Shaping a minibinder for a Moritella viscosa RTX protein

A leucine in a target loop offers a greasy foothold beside a stretch of beta strands. The target is a protein of the RTX toxin and related calcium-binding group from Moritella viscosa, possibly just one domain of it, and the binder is a helical, 76-residue miniprotein. All structures and binding outcomes here are computational estimates, and none has been measured.

Target sequence: MKLNKQKTALALLAVTTLWGCAPTEEEKKQKEEEEKNRPSISLQSVGTITEPVNGATSFPTTVSLSKTAAAKVTVQYAITPLTASGGSDFEVKTGLIEIPAGTLNADIDVTVYGDNVDENDEKFIISLSSPTNANMGNASQVITIMA

Starting binder: DDPLDTIIRFFYKNPNETIREELFEVALEEIKKIKKGSEKQKEKLKKVYKFFIENEKYLKKNPDYYKVLEEIEEVL

Predicted starting complex, target first:
């Protein structure tokens, strides 16, 4: 019974579209509902991390979907300076994140370097761009390195 | 690149709460610098002030928006 109603609705939609090339009101509503049902992709907040005494510390920052997607979600990321110096205070990098269909999260590994002389809080940005199969949510996070 | 120009660029790409909070931290830091009385430092604070006026819709979500504007105006 449920399957028959769904097949009937799909058949009616297909018949109405054969009359012209322009989208019908039903097709517009269906597209709008599909976009409302797409997950949003966001960087989770990190805020502040403590500078290691010496050497390097790596930690994950999480990219999350608001709900699972039926297809693989991808997004570009970049880790860029704000007041912190790339190479000296943190690792500058870019890449692609993939979240498999049916899953919610993936991590970007972030590396921060320590020295003993810095008293000022240093900041850098993680950003997202060009998502596929997801709407952009919170695209940027500022990370503060506490001395 | 100047950190202010960088953060403004990210604001126009996607203005979120984190970017708004960072802009307020920048504004407060520039106010502190101007209290030393340097005319050269005033140009950066004027740039911040103009940006705050032009983006009131998004920035007034911070409850300190009008207080920070008043503080800038007292120094300029």
């Amino acid at each position: 019974m449920k399957l028959n109603k769904q097949k009937t609705a799909l058949a009616l939609l297909a018949v109405t579209t054969l009359w012209g090339c322009a989208p019908t009101e039903e097709e517009k509503k269906q597209k709008e509902e599909e976009e409302k049902n797409r997950p949003s992709i966001s960087l989770q907040s990190v805020g502040t991390i403590t500078e290691p005494v010496n050497g390097a510390t790596s930690f994950p920052t999480t990219v999350s979907l608001s709900k699972t997607a039926a297809a693989k979600v991808t997004v570009q990321y970049a880790i860029t300076p704000l007041t912190a110096s790339g190479g000296s205070d943190f690792e500058v990098k870019t890449g692609l994140i993939e979240i498999p269909a049916g899953t919610l999260n993936a991590d970007i590994d972030v590396t921060v370097y320590g020295d003993n002389v810095d008293e000022n809080d240093e900041k850098f940005i993680i950003s997202l761009s060009s998502p596929t199969n997801a709407n952009m949510g919170n695209a940027s996070q500022v990370i503060t390195i506490m001395a | 690149d100047d950190p202010l120009d960088t953060i403004i660029r990210f604001f126009y790409k996607n203005p979120n709460e984190t970017i708004r909070e960072e802009l307020f931290e920048v504004a407060l830091e520039e106010i502190k610098k101007i209290k030393k009385g340097s005319e050269k430092q005033k140009e950066k604070l004027k740039k911040v002030y103009k940006f705050f006026i032009e983006n009131e819709k998004y920035l007034k979500k911070n409850p300190d928006y009008y207080k920070v504007l008043e503080e800038i105006e007292e120094v300029l």

Residues numbered 80 or above belong to the target, and all others to the binder. Initially, the binder's first helix sets Pro3 against Leu82 and Thr83, Thr6 against Leu82, and Phe10 against Ile125 and Ser127. Its second helix rests Ile19 on Ser140 and Glu22 on Val142. Each mutant is compared with the parent sequence, meaning the best design so far.

Problem: What comes of changing threonine 6 to isoleucine, threonine 18 to glutamine and glutamate 25 to aspartate?

Solution: The mutant is a poorer predicted binder, with no reliable placement on the target. Only Thr6 has a steady contact in the parent, so the bulkier isoleucine may fit badly against Leu82, although the other changes could contribute.

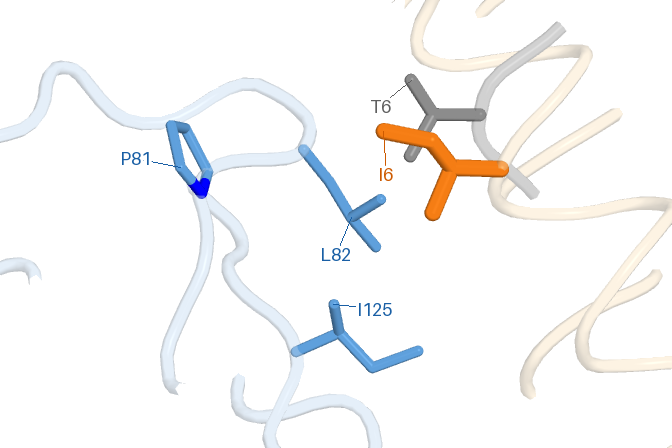
Threonine 6 to isoleucine near Pro81, Leu82 and Ile125, with the old side chain gray, the new one orange and target residues blue. Throughout, dashed lines are the polar contacts of just the one model drawn; some don't hold up in repeat predictions, and the text doesn't count them.

Problem: How does the binder take asparagine 14 to threonine, glutamate 22 to aspartate and glutamate 25 to tryptophan?

Solution: These changes are predicted to be very damaging, leaving the binding mode uncertain. Neither Asn14, in a loop, nor Glu25 steadily touches the target here, but Glu22 does, and the shorter aspartate may not reach Val142.

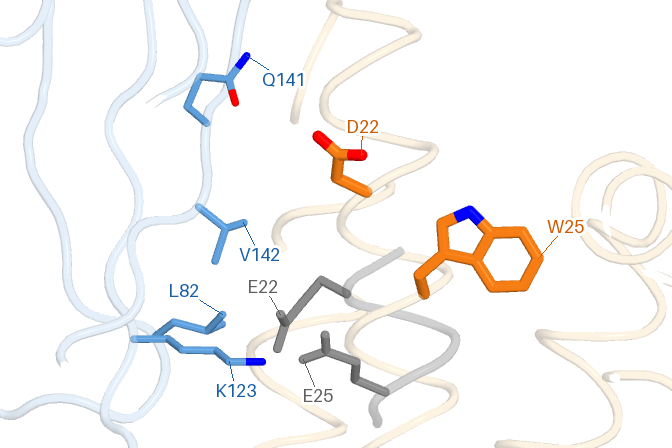
Glutamate 22 to aspartate and glutamate 25 to tryptophan, overlaid on the parent pose near Lys123 and Val142.

Problem: What about threonine 6 to tryptophan with asparagine 16 to tyrosine?

Solution: The pair is predicted to be very harmful, and no dependable complex emerges. Thr6 lies against Leu82, while Asn16 just grazes Asn138 and Ser140. Large rings could crowd either spot.

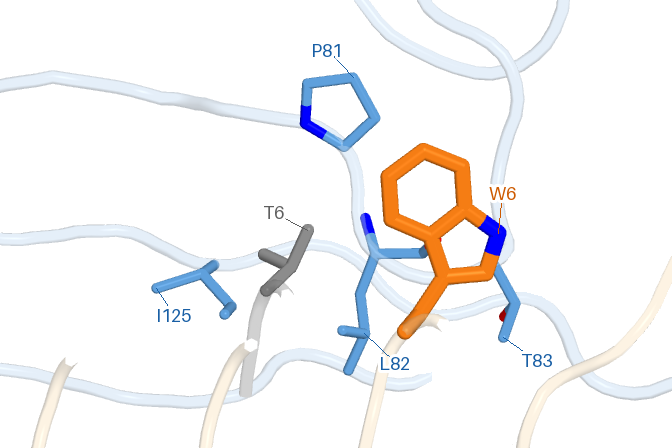
Threonine 6 to tryptophan, overlaid on the parent pose near Leu82 and Ile125.

Problem: How do isoleucine 19 to lysine and glutamate 22 to serine fare?

Solution: This is a far poorer predicted binder, without a settled pose. Lysine puts a charge where Ile19 meets Ser140, and serine lacks the carbon stem that Glu22 can lay on Val142. Either could loosen the second helix's hold.

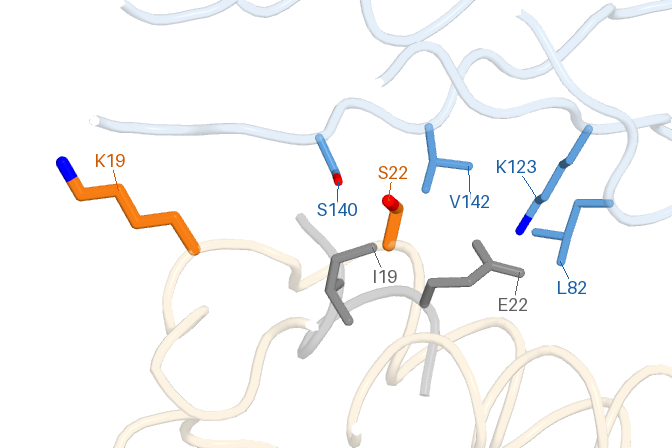
Isoleucine 19 to lysine and glutamate 22 to serine, overlaid on the parent pose near Ser140 and Val142.

Problem: What follows from glutamate 22 to aspartate with glutamate 25 to proline?

Solution: The predicted effect is severely damaging, and the binder's position becomes unclear. Aspartate again shortens the side chain facing Val142, while proline, lacking a backbone amide hydrogen, may distort the second helix.

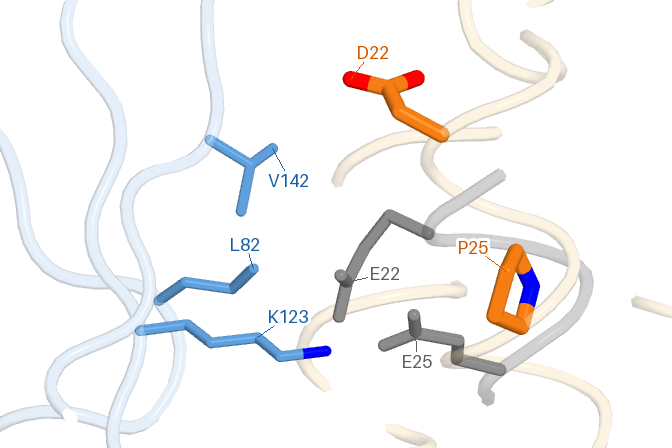
Glutamate 22 to aspartate and glutamate 25 to proline, overlaid on the parent pose near Lys123 and Val142.

Problem: What happens with valine 26 to isoleucine and leucine 28 to isoleucine?

Solution: The pair is predicted to be advantageous and enters the parent sequence. Val26 has no steady contact, whereas Ile26, one carbon larger, reaches Lys123 and Val142. Position 28 stays clear of the target, so added nonpolar contact at 26 is the likelier explanation. In this new parent, Asn14 hydrogen-bonds to Ser140, and Asn16 to Asn138.

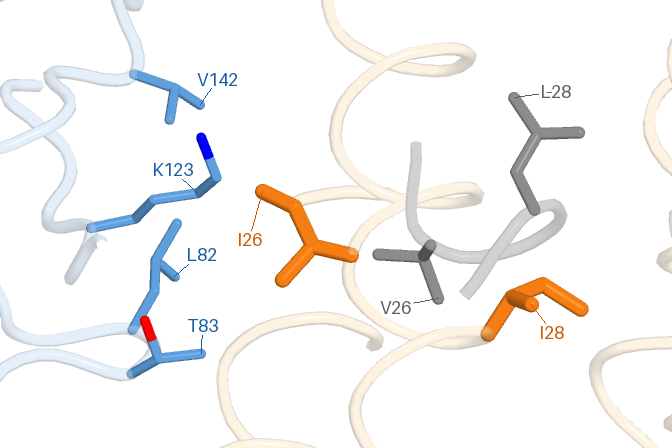
Valine 26 to isoleucine and leucine 28 to isoleucine, with Leu82, Lys123 and Val142.

Problem: How does asparagine 14 to leucine work alongside glutamate 22 to asparagine?

Solution: The result is a poorer predicted binder. Leu14 touches Ser140 but cannot hydrogen-bond through its side chain, a plausible cost. Asn22 still meets Val142, and Ile19 gains Ile125 while Phe10 loses Ser127.

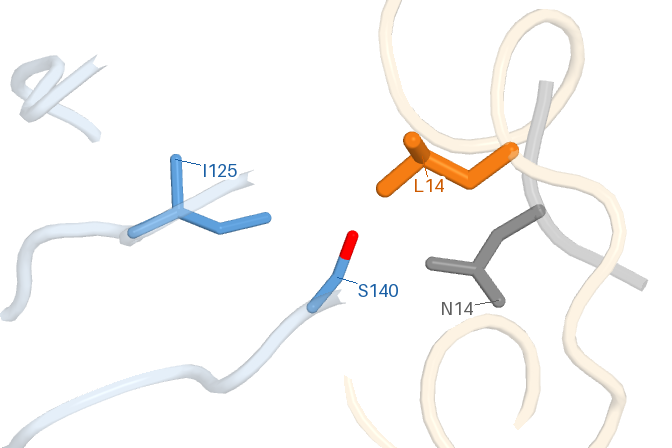
Asparagine 14 to leucine beside Ile125 and Ser140.

Problem: What is the effect of phenylalanine 10 to leucine with asparagine 16 to tyrosine?

Solution: It is predicted to be very harmful, with no trustworthy pose. Phe10 spans Thr80, Ile125 and Ser127, a surface leucine may cover less well. Tyrosine also replaces the amide that bonds to Asn138, so either change may be responsible.

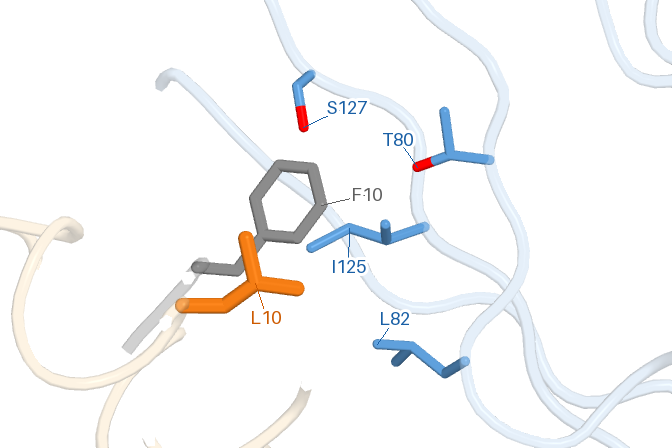
Phenylalanine 10 to leucine among Thr80, Leu82, Ile125 and Ser127.

Problem: What do phenylalanine 10 to tyrosine and asparagine 14 to phenylalanine do?

Solution: Together they are predicted to be damaging. Tyr10 hydrogen-bonds to Thr80 and touches Leu82 and Ile125, giving up Ser127. Phe14 covers Ile125, Ser127 and Ser140 but forfeits the hydrogen bond to Ser140. The new contacts apparently do not make up for what is lost.

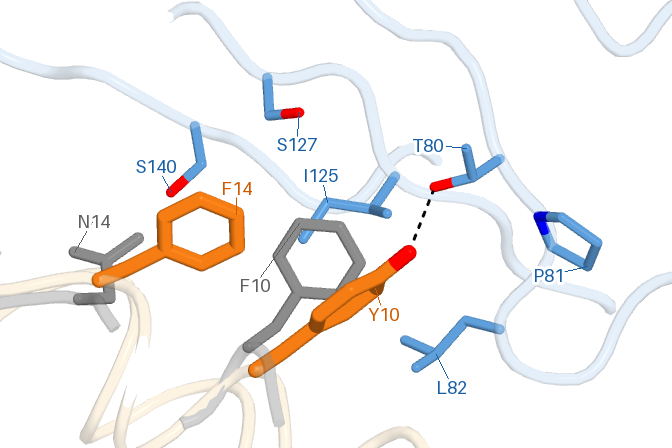
Phenylalanine 10 to tyrosine and asparagine 14 to phenylalanine, with Thr80, Ile125, Ser127 and Ser140.

Problem: How does the design respond to isoleucine 8 to proline and isoleucine 19 to phenylalanine?

Solution: It becomes a better predicted binder, and both changes are kept. Ile19 touches Ser140 and Gln141, and the broader Phe19 adds Ile125 and Val142, nonpolar partners well suited to a ring. Ile7 and Ile26 also gain Leu82, and Asn14 nestles against Ser140, while Phe10 leaves Ser127. Position 8 makes no steady contact, though proline could reshape the first helix, so Phe19 is only the probable cause.

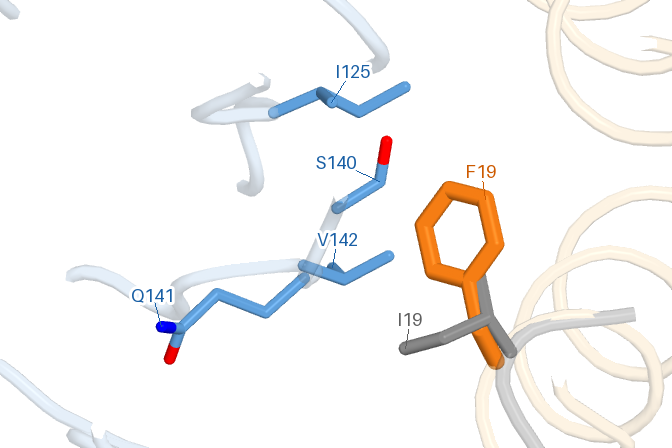
Isoleucine 19 to phenylalanine against Ile125, Ser140, Gln141 and Val142.

Problem: What about isoleucine 7 to leucine, phenylalanine 10 to leucine and phenylalanine 19 to valine?

Solution: This is a much poorer predicted binder, with no convincing docking. Both rings that lie on Ile125 shrink, probably leaving gaps, and the side chain at 7, facing Leu82, changes shape.

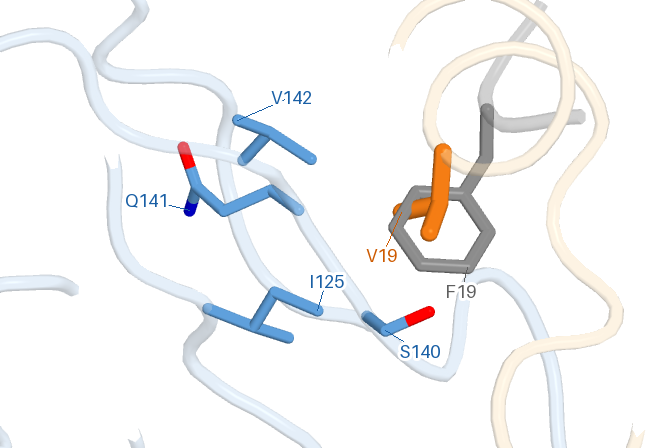
Phenylalanine 19 to valine beside Ile125, Ser140, Gln141 and Val142.

Problem: How do two loop changes, asparagine 14 to aspartate and glycine 37 to aspartate, turn out?

Solution: They are predicted to be very damaging, and the pose is unresolved. Aspartate matches the size of Asn14, which bonds to Ser140, but is charged and cannot donate a side-chain hydrogen bond. Gly37 has no steady target contact, though replacing it might strain its loop.

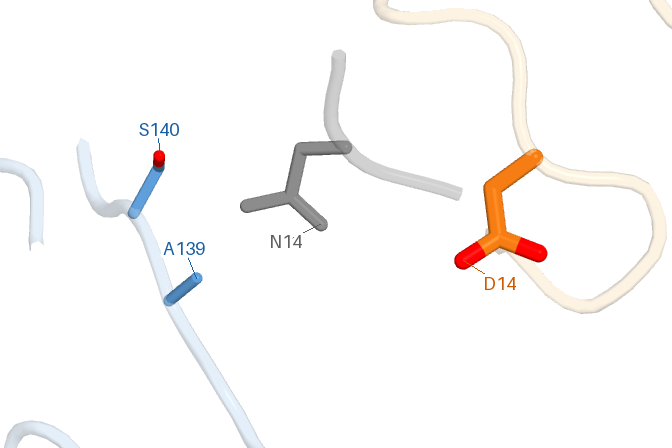
Asparagine 14 to aspartate, overlaid on the parent pose near Ala139 and Ser140.

Problem: What comes of aspartate 1 to serine, serine 38 to aspartate and asparagine 62 to aspartate?

Solution: The set is predicted to be helpful and joins the parent sequence. Asp1 brushes Pro81, while Ser1 brushes Leu82, and loop positions 38 and 62 stay off the target. Asn14 keeps its hydrogen bond but fits less snugly against Ser140. These contacts do not explain the gain.

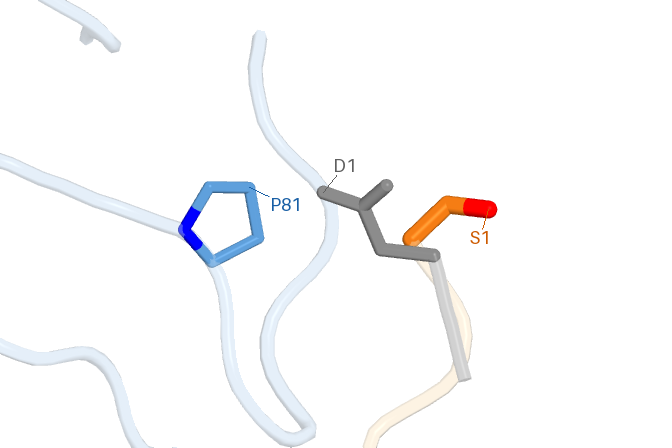
Aspartate 1 to serine near Pro81.

Problem: What happens with arginine 9 to tyrosine and asparagine 14 to aspartate?

Solution: A far poorer predicted binder results, with no assured placement. Arg9 only skims Thr80, so disturbing the bond from Asn14 to Ser140 seems the likelier cause.

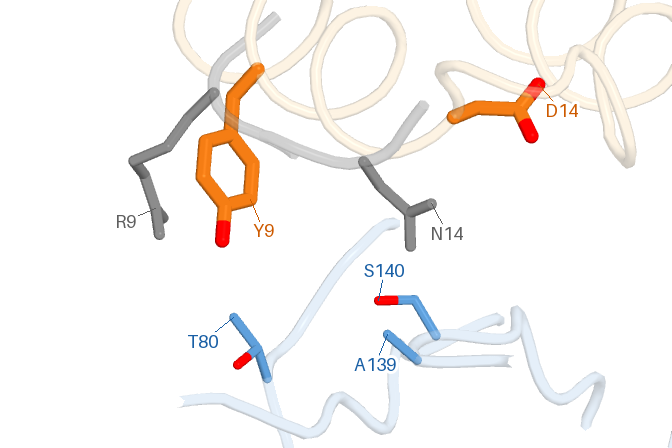
Arginine 9 to tyrosine and asparagine 14 to aspartate, overlaid on the parent pose near Thr80 and Ser140.

Problem: How does asparagine 14 to aspartate fare with leucine 69 to isoleucine and glutamate 74 to lysine?

Solution: The combination is predicted to be very harmful and yields no clear complex. Leu69 and Glu74 sit in the fifth helix without steady target contacts, which again points toward position 14.

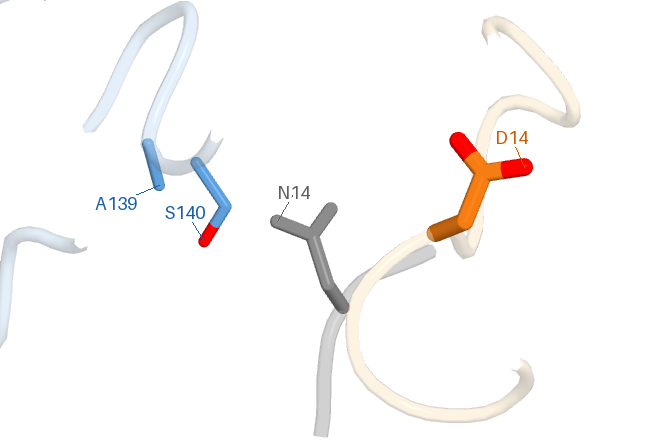
Asparagine 14 to aspartate, superimposed on the parent pose beside Ala139 and Ser140.

Problem: What follows from lysine 13 to leucine, asparagine 14 to aspartate and threonine 18 to asparagine?

Solution: The predicted outcome is severely damaging, with the pose in doubt. Of these positions, only Asn14 holds the target, through Ser140, although its neighbors may help shape the loop.

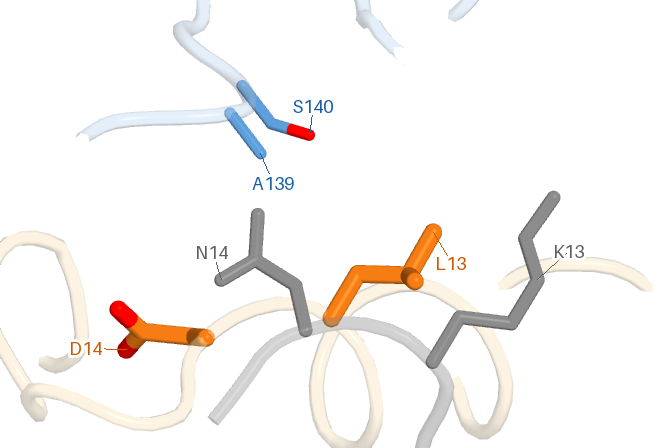
Lysine 13 to leucine and asparagine 14 to aspartate, overlaid on the parent pose near Ala139 and Ser140.

Problem: What is the effect of proline 3 to valine, asparagine 14 to arginine and glutamate 30 to glutamine?

Solution: This mutant is a much poorer predicted binder and finds no reliable position. Every change alters a contact: Pro3 with Leu82 and Thr83, Asn14 with Ser140, and Glu30 with Thr83. Arginine may be too long to reproduce the hydrogen bond, but the effects cannot be separated.

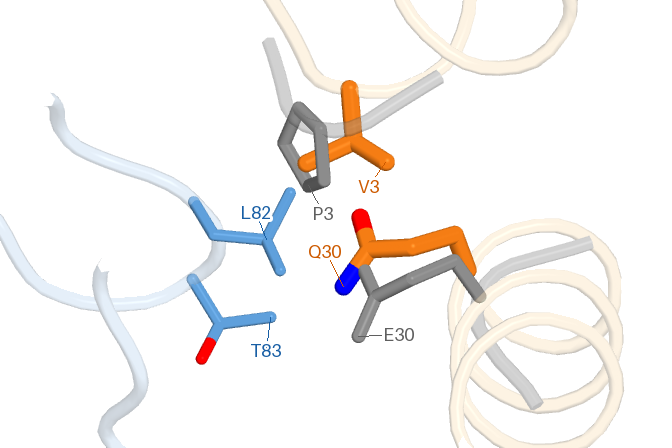
Proline 3 to valine and glutamate 30 to glutamine, overlaid on the parent pose near Leu82 and Thr83.

Problem: What about serine 1 to alanine, leucine 23 to phenylalanine and glutamate 30 to leucine?

Solution: These are predicted to be very harmful, leaving no credible pose. Leu23 lightly touches Leu82, Ile125 and Val142, and a ring may overfill that space. Leucine at 30 also removes a polar partner for Thr83, while Ser1 has only a glancing contact to lose.

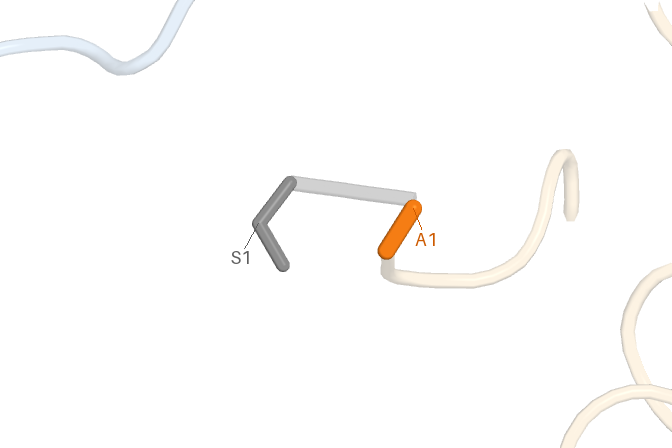
Serine 1 to alanine, overlaid on the parent pose, with no target residue close enough to draw.

Problem: How do lysine 13 to leucine and asparagine 14 to aspartate behave as a pair?

Solution: They too are predicted to be very damaging, with no settled complex. Lys13 has no steady target contact. Aspartate is never tested alone at 14, but every mutant carrying it fares badly, suggesting that Ser140 prefers the neutral amide.

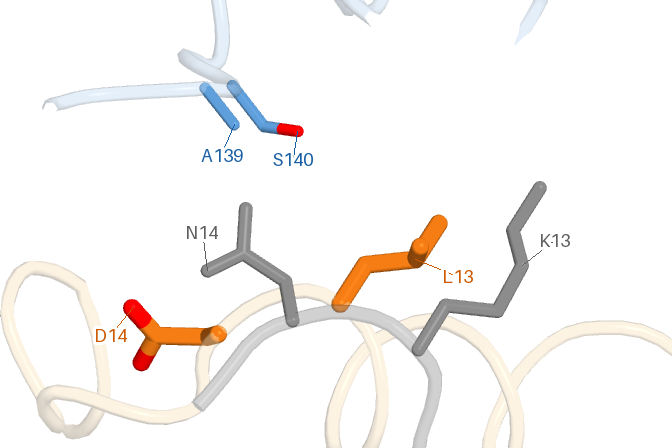
Lysine 13 to leucine and asparagine 14 to aspartate, superimposed on the parent pose beside Ala139 and Ser140.

The best design overall carries Ser1, Pro8, Phe19, Ile26, Ile28, Asp38 and Asp62. It is a far better predicted binder than the start, and its interface is modelled with confidence.

Final binder: SDPLDTIPRFFYKNPNETFREELFEIAIEEIKKIKKGDEKQKEKLKKVYKFFIENEKYLKKDPDYYKVLEEIEEVL

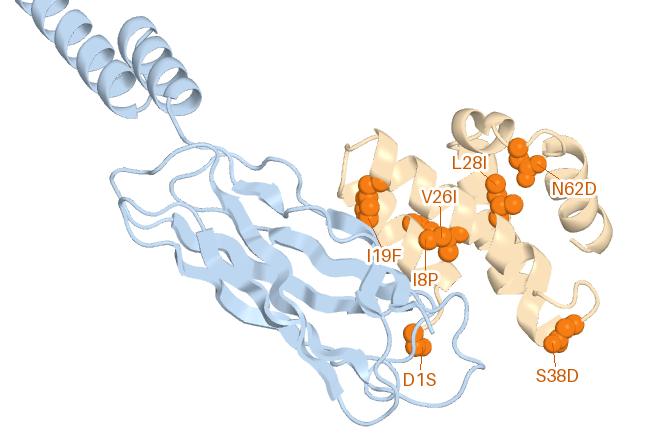
The final complex, with the target pale blue, the binder pale orange and side chains that differ from the start as orange spheres.

For this target, the predictions favor close nonpolar cover of Leu82, Ile125 and Val142. Binder Pro3, a small Thr6 and Ile7 gather around Leu82, phenylalanines at 10 and 19 share Ile125, and Ile26 links Leu82, Lys123 and Val142. Around this core they favor Asn14 for its hydrogen bond to Ser140, the long Glu22 against Val142, and Glu30 beside Thr83.

They disfavor mutants with smaller side chains at 10, 19 or 22, extra bulk at 6, 16 or 23, lysine at 19, or any tested replacement of Asn14, especially a charged one. Because the changes always come in groups, each of these preferences remains an inference.